The target is a PemK/MazF family toxin from a type II toxin-antitoxin system of Actinomycetes: MTASEAAPAPWEIWHARFNFDDRGYKFRPVLVLACSQDGLLAAMITSASNKLSLPLDTPLEDWRAAGLTKASLVRVGRIALLPPTYLDTAGRIGRLSPHDAHRVSQTLAALPR

The starting binder is a 122-residue nanobody: QVQLVETGGGLVQPGGSLRLSCTASGFTFSDSWMYWVRQAPGKGLEWLSGISGDGSTTSYARSVKGRFTISRDNAKNTLYLQMNSLQPDDTAVYFCVKSAPDFGETRILDYWGQGTQVTVSS

The site includes the target's strand from Arg78 to Leu82, nearby Pro83 and Tyr86, and Phe18 with the loop that follows it. The nanobody meets these mainly through its CDR3 loop, while its framework reaches target Gln37, Asp38, Leu41 and the C-terminus.

Numbering runs sequentially along each chain rather than by an antibody scheme, and residues are the binder's unless marked as the target's. All structures and binding outcomes here are computed, not measured, and may be mistaken.

## Candidate 1

In CDR3, Phe103 rests on target Phe20 and Asp21, while Leu109 touches target Leu81 and shares a backbone hydrogen bond with target Ile79. Phe103Tyr with Leu109Phe: keep or toss?

Either, as predicted binding is about the same, so the starting design remains the current lead. Phe109 adds packing on target Leu41 and Ile79, Tyr103 trades target Phe20 for Asp22, and Arg62 gains a salt bridge to target Asp38. Glu105 loses its backbone hydrogen bond to target Tyr86, perhaps offsetting the gains.

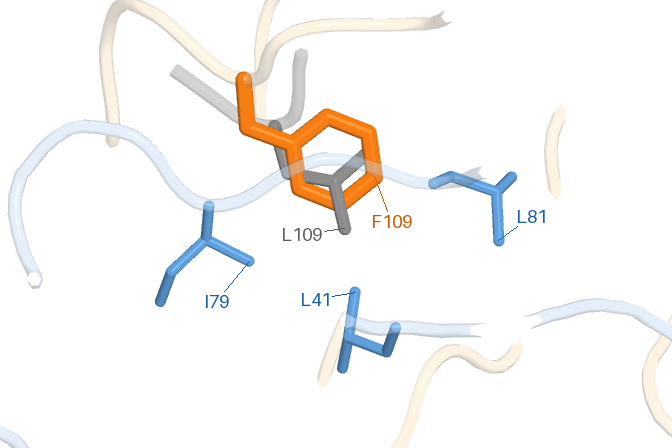
Leu109Phe is shown with the old side chain gray, the new one orange, and target Leu41, Ile79 and Leu81 blue. Dashes in these pictures mark polar contacts in a single prediction; the discussion ignores those that don't recur across predictions.

## Candidate 2

Ser59 in CDR2 has no lasting target contact, and Phe103 lies on target Phe20 and Asp21. Is Ser59Lys with Phe103Tyr better, worse or the same for binding?

Better, by prediction, and it becomes the current lead. Tyr103 spans target Asn19 through Asp22, Lys59 finds no partner, and Trp112 loses a backbone bond to target Pro112. A hydroxyl-bearing ring plausibly suits this polar loop, though neither swap is tested alone.

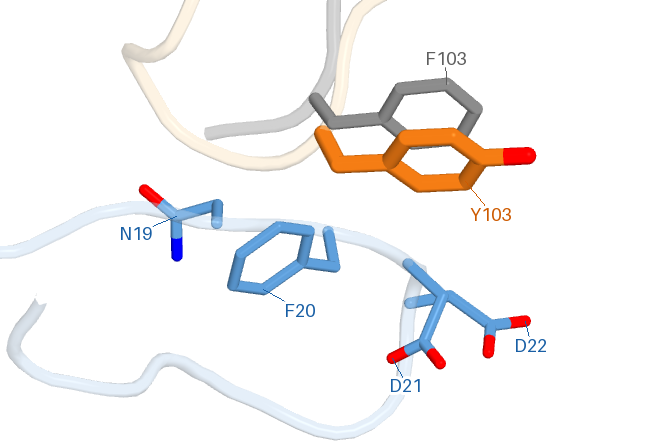
Phe103Tyr is shown with target Asn19, Phe20, Asp21 and Asp22.

## Candidate 3

Asp110 in CDR3 makes no regular contact with the target. Does Asp110Glu reduce affinity?

No, computed affinity stays about level, and the swap is not adopted. Glutamate keeps the charge and likewise engages nothing, which may explain the tie, although Leu109 slips off target Leu81.

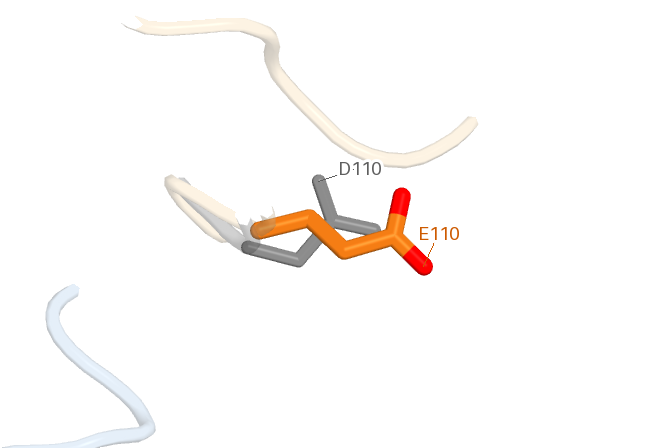
Asp110Glu is shown with no target residue near enough to draw.

## Candidate 4

Arg107 in CDR3 pairs its backbone with that of target Leu81. Would Arg107Gln lose grip on the target?

Yes, its grip is expected to loosen, so arginine stays. The pairing survives, but Glu105 loses its backbone bond to target Tyr86. Arginine's side chain may help position the surrounding loop.

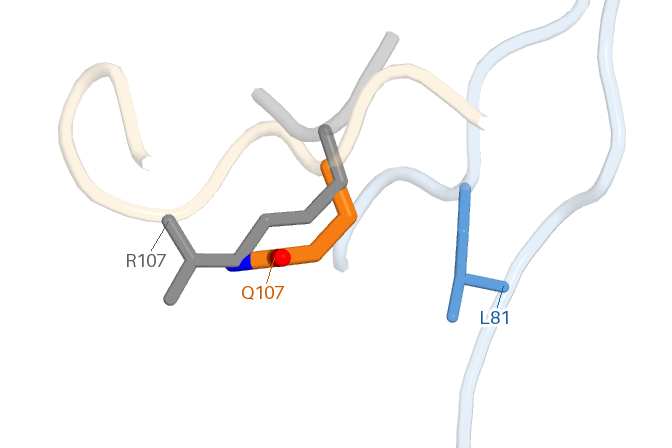
Arg107Gln is shown beside target Leu81.

## Candidate 5

Tyr103 covers target Asn19 through Asp22, Ile108 touches target Phe18 and Arg78, and Arg107 and Leu109 pair with the target strand. Does combining Tyr103Thr, Arg107Lys, Ile108Asn and Leu109Val make binding less or more avid?

Far less avid, as modelled, and the swaps are dropped. The binder cannot be placed reliably, so its new contacts are unknown. Shrinking two packing side chains and making another polar may remove too much nonpolar surface.

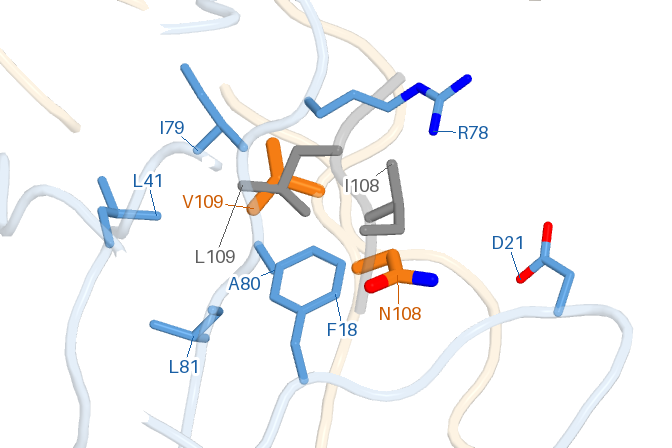
Leu109Val and Ile108Asn are shown with target Phe18, Leu41 and Arg78 through Leu81.

## Candidate 6

Glu105 lies against target Pro83 and Tyr86, Tyr103 against the target's Asn19 loop, and Ile108 and Leu109 along its strand. Tyr103Phe, Glu105Asp, Ile108Leu and Leu109Phe together: keep or toss?

Toss; predicted binding worsens. Phe103 retains only target Asp21, Asp105 only target Pro83, and Leu108 only target Arg78. Phe109 reaches target Leu41, but that apparently cannot repay the thinner packing elsewhere.

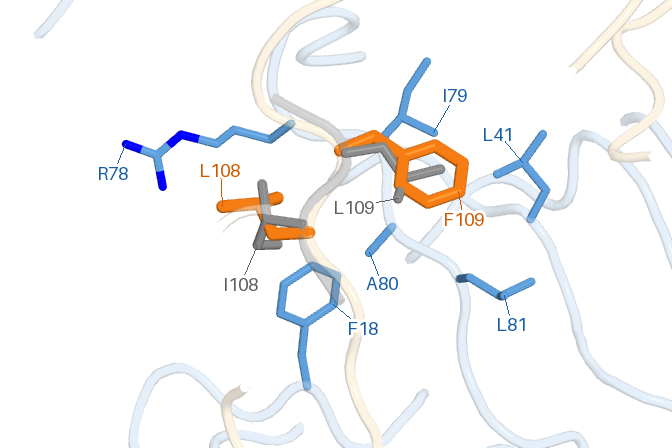
Leu109Phe and Ile108Leu are shown with target Phe18, Leu41 and Arg78 through Leu81.

## Candidate 7

Tyr35 in CDR1 and Arg107 both meet target Leu81, Tyr103 covers the target's Asn19 loop, and Glu105 touches target Pro83 and Tyr86. Is a variant with Tyr35Trp, Tyr103Met, Glu105Ile and Arg107Leu better than, worse than or equal to the current lead?

Worse in computed binding, and it is set aside. Trp35 and Leu107 lean on target Leu81, but Leu109 leaves it. Met103 only grazes target Asp21, and Ile105 touches target Asn19 and Tyr86 without the backbone bond. Greasier side chains may be a poor match for this partly polar surface.

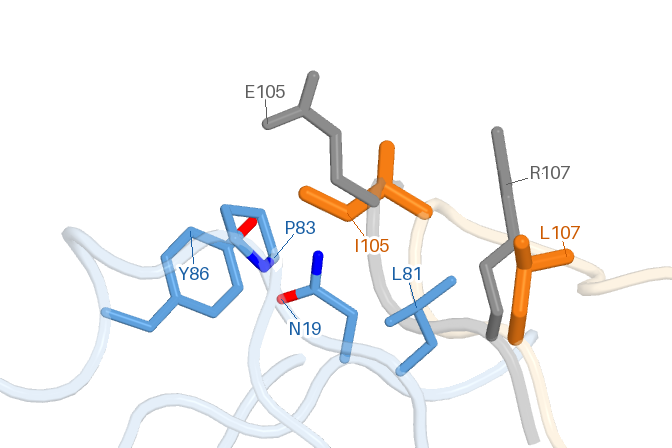
Glu105Ile and Arg107Leu are shown with target Asn19, Leu81, Pro83 and Tyr86.

## Candidate 8

Thr106 nestles against target Phe18 and Leu82 and hydrogen-bonds to target Asn19, including its backbone. Gly104 brushes target Asn19 and Tyr86, Glu105 meets target Pro83 and Tyr86, and Arg107 pairs with target Leu81. Would Gly104Ile, Glu105Leu, Thr106Lys and Arg107Ala loosen the grip?

Yes, the modelled grip loosens, and none is kept. Ile104 reaches target Asp21 and Ala107 keeps the pairing, but Leu105 makes only glancing contact and Lys106 disengages. Losing threonine's hydrogen bonds probably contributes.

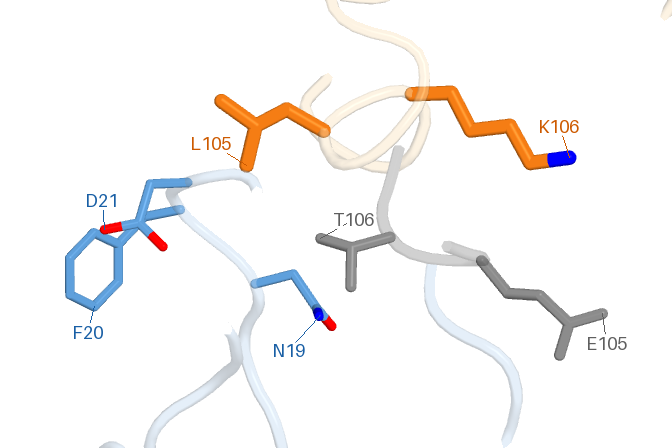
Thr106Lys and Glu105Leu are shown near target Asn19, Phe20 and Asp21, with the old binder laid onto the new pose.

## Candidate 9

Glu105 touches target Pro83 and Tyr86, Thr106 bonds to target Asn19, and Arg107 and Leu109 pair with the target strand. With Glu105Val, Thr106Phe, Arg107Phe and Leu109Trp, does the nanobody bind less or more avidly?

Much less avidly, the prediction says, so the current lead stands. No trustworthy bound arrangement emerges to explain why. Three new aromatic side chains may be too bulky for a segment lying so close to the target.

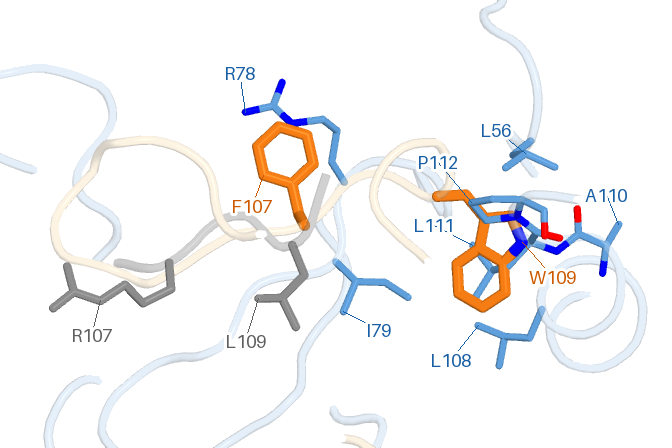
Leu109Trp and Arg107Phe are laid onto the earlier design's pose, near target Leu56, Arg78, Ile79 and Leu111.

## Candidate 10

In CDR3, Ala100, Pro101, Asp102 and Asp110 all lack persistent target contacts. Ala100Ser, Pro101Lys, Asp102Ile and Asp110Glu: keep or toss?

Keep; predicted binding improves, and all four enter the current lead. Glu110 just brushes target Gly77, the others remain unengaged, and Leu109 loses packing on target Ile79, so contacts do not explain the gain. Altered loop flexibility or charge might.

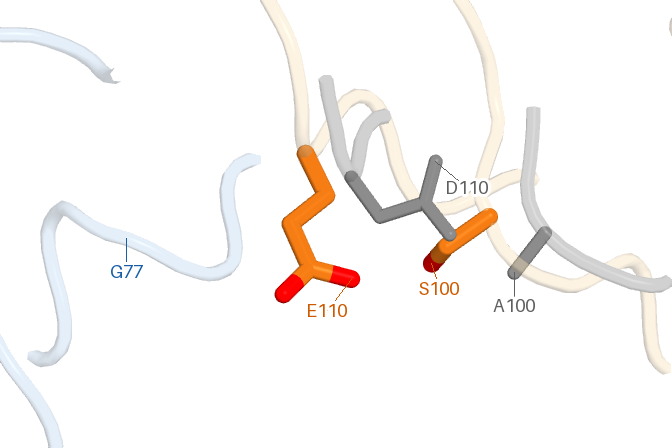
Asp110Glu and Ala100Ser are shown with target Gly77.

## Candidate 11

Ile108 sits against target Phe18 and Arg78. Does Ile108His reduce affinity?

No, expected affinity is roughly unchanged, and isoleucine stays. His108 keeps target Phe18, gives up target Arg78 and hydrogen-bonds to the backbone of target Asn19, while Leu109 gains packing on target Ile79 and Ala80. The exchanges seem to balance.

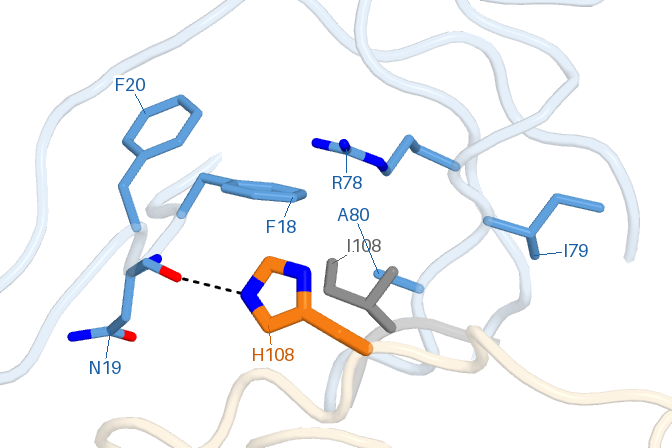
Ile108His is shown with target Phe18 through Phe20 and Arg78 through Ala80.

## Candidate 12

Lys59 and Ile102 have no settled target partners, Gly104 skims target Asn19, and Glu105 meets target Pro83 and Tyr86. Would a variant with Lys59Ser, Ile102Asp, Gly104Ser and Glu105Asp lose grip?

Yes, its computed grip weakens, and it is discarded. Asp102 forms a salt bridge with target Arg78, Ser104 touches target Asp21, and Asp105 hydrogen-bonds to target Asn19 and Tyr86. However, Thr106 loses its bond to the target's Asn19 backbone, and Arg62 its salt bridge with target Asp38. The new polar contacts may come at the expense of better ones.

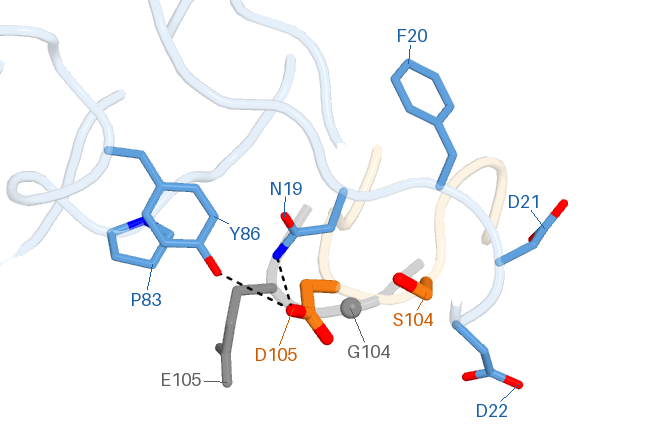
Glu105Asp and Gly104Ser are shown with target Asn19 through Asp22, Pro83 and Tyr86.

## Candidate 13

Thr106 bonds to target Asn19, and both it and Ile108 press on target Phe18. Does the Thr106Asn and Ile108Leu variant bind less or more avidly than the current lead?

Far less avidly, by prediction, so neither swap is retained. Asn106 touches target Phe18, Leu82 and Tyr86 but lacks the bonds to target Asn19. Leu108 loses target Phe18, and Ala61 and Arg62 release target Asp38. Both old residues branch at the beta carbon and neither replacement does, so shape may matter here.

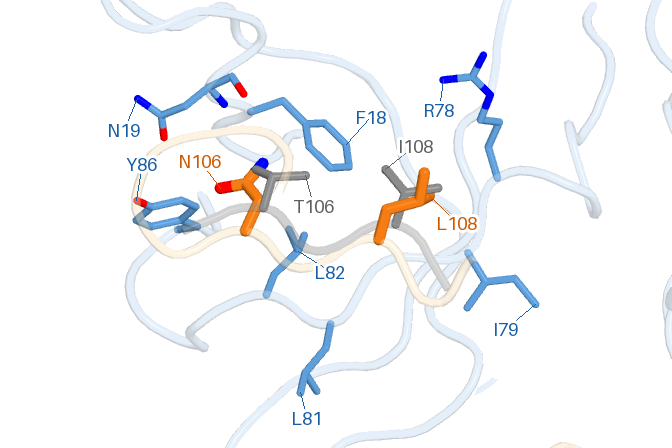
Thr106Asn and Ile108Leu are shown with target Phe18, Asn19, Arg78, Leu82 and Tyr86.

## Candidate 14

Tyr103 covers the target's Asn19 loop, Arg107 meets target Leu81, Ile108 touches target Phe18 and Arg78, and Tyr111 in CDR3 has no stable contact. Tyr103Asn, Arg107Tyr, Ile108Val and Tyr111His: keep or toss?

Toss; modelled binding worsens sharply. Asn103 misses target Asp21 and Asp22, Tyr107 keeps only the backbone pairing, Val108 scarcely reaches the strand, and His111 stays unengaged. Glu105 also loses its packing. The smaller side chains at 103 and 108 probably leave the interface underfilled.

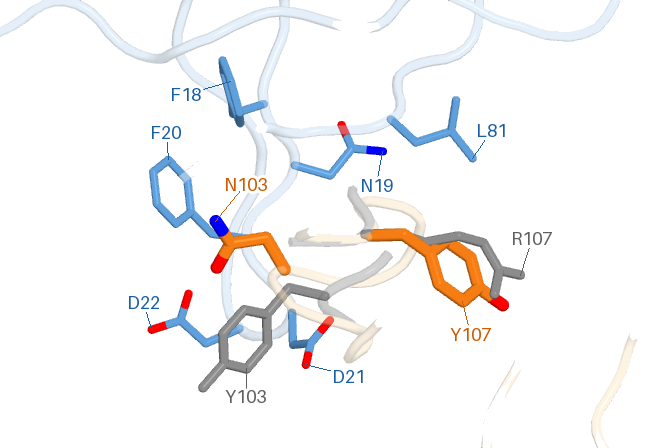
Tyr103Asn and Arg107Tyr are shown with target Phe18 through Asp22 and Leu81.

## Candidate 15

Tyr103 and Thr106 engage the target's Asn19 loop, Ile108 meets target Phe18 and Arg78, and Tyr111 has no regular partner. Do Tyr103Met, Thr106Tyr, Ile108Phe and Tyr111Ile leave binding better, worse or the same?

Much worse, as computed, and the current lead holds. Tyr106 bonds to the backbone of target Arg17 and Phe18 instead of Asn19, and Phe108 shifts to target Met44 and Ala80. Met103 hardly meets the loop, and Ile111 engages nothing. The large rings seem to find contacts by disrupting the original fit.

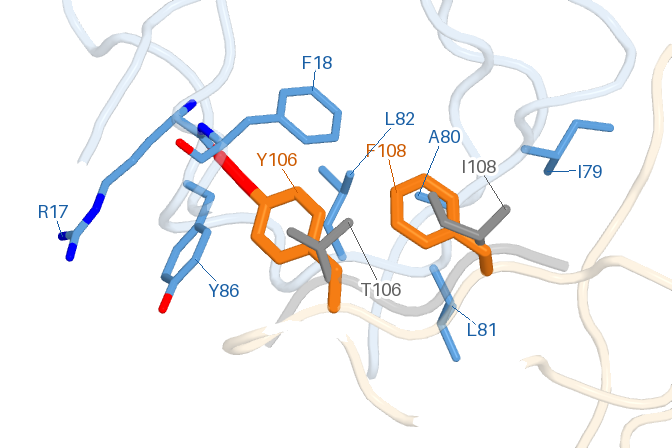
Thr106Tyr and Ile108Phe are shown with target Arg17, Phe18, Ala80, Leu82 and Tyr86.

## Candidate 16

Ser99, near the start of CDR3, has no sustained target contact. Does Ser99Ala reduce affinity?

No, it raises predicted affinity and joins the current lead. Ala99 has no sustained contact either, so the interface offers no explanation. Removing the hydroxyl might favor the loop's bound shape.

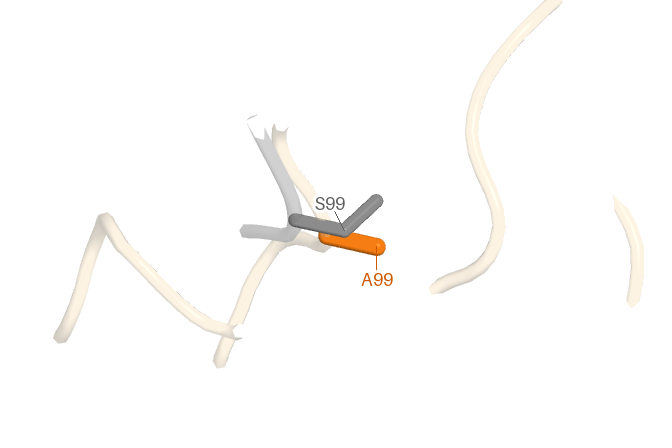
Ser99Ala is shown with no target residue within drawing distance.

## Candidate 17

Glu105 rests on target Pro83 and Tyr86, while Thr106 contacts target Phe18, Asn19 and Leu82. Would Glu105Ile with Thr106Ser lose grip?

Yes, its grip is predicted to loosen greatly, and both swaps are rejected. Ile105 moves to target Phe18 and Phe20, Ser106 disengages, and Tyr103 loses target Asn19 through Asp21. Serine's hydroxyl may need threonine's methyl to hold it in place, or Ile105 may pull the loop away.

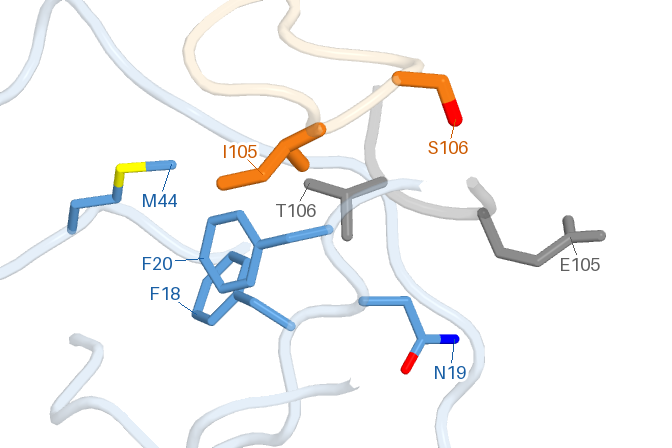
Glu105Ile and Thr106Ser are shown near target Phe18, Asn19, Phe20 and Met44, with the old binder laid onto the new pose.

## What the predictions favor

The best design is candidate 16, which carries Ser59Lys, Ser99Ala, Ala100Ser, Pro101Lys, Asp102Ile, Phe103Tyr and Asp110Glu. Its interface is confidently modelled, and it is predicted to bind far better than the start.

Its sequence is: QVQLVETGGGLVQPGGSLRLSCTASGFTFSDSWMYWVRQAPGKGLEWLSGISGDGSTTKYARSVKGRFTISRDNAKNTLYLQMNSLQPDDTAVYFCVKASKIYGETRILEYWGQGTQVTVSS

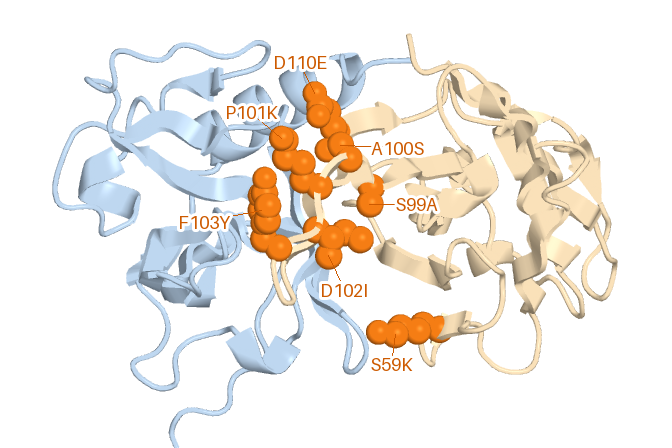
The final complex is shown with the target pale blue, the binder pale orange and side chains that differ from the start as orange spheres.

The predictions favor a CDR3 that pairs with target Leu81 and Ile79 through the backbone at 107 and 109. Around it, aromatic Tyr35, Trp47 and Trp112 cover hydrophobic target residues Leu41, Ile79, Leu81 and Leu111. Arginine is preferred at 107, where glutamine alone lowers predicted binding despite intact pairing.

They also favor tyrosine at 103 across the target's Asn19 loop, glutamate at 105 against target Pro83 and Tyr86, and threonine at 106 for compact packing plus hydrogen bonds to target Asn19. Every candidate replacing one of these fares worse, though always with other swaps present. Position 108 appears to need a side chain that reaches target Phe18, as isoleucine and histidine do, and a medium hydrophobic residue such as leucine serves at 109.

The models argue against loading this segment with large rings, shrinking its packing residues or trusting a swap because it looks conservative. Apart from Tyr103, the retained swaps lie at positions with little or no target contact, so the predictions favor preserving residues 105 through 109 and tuning the loop around them.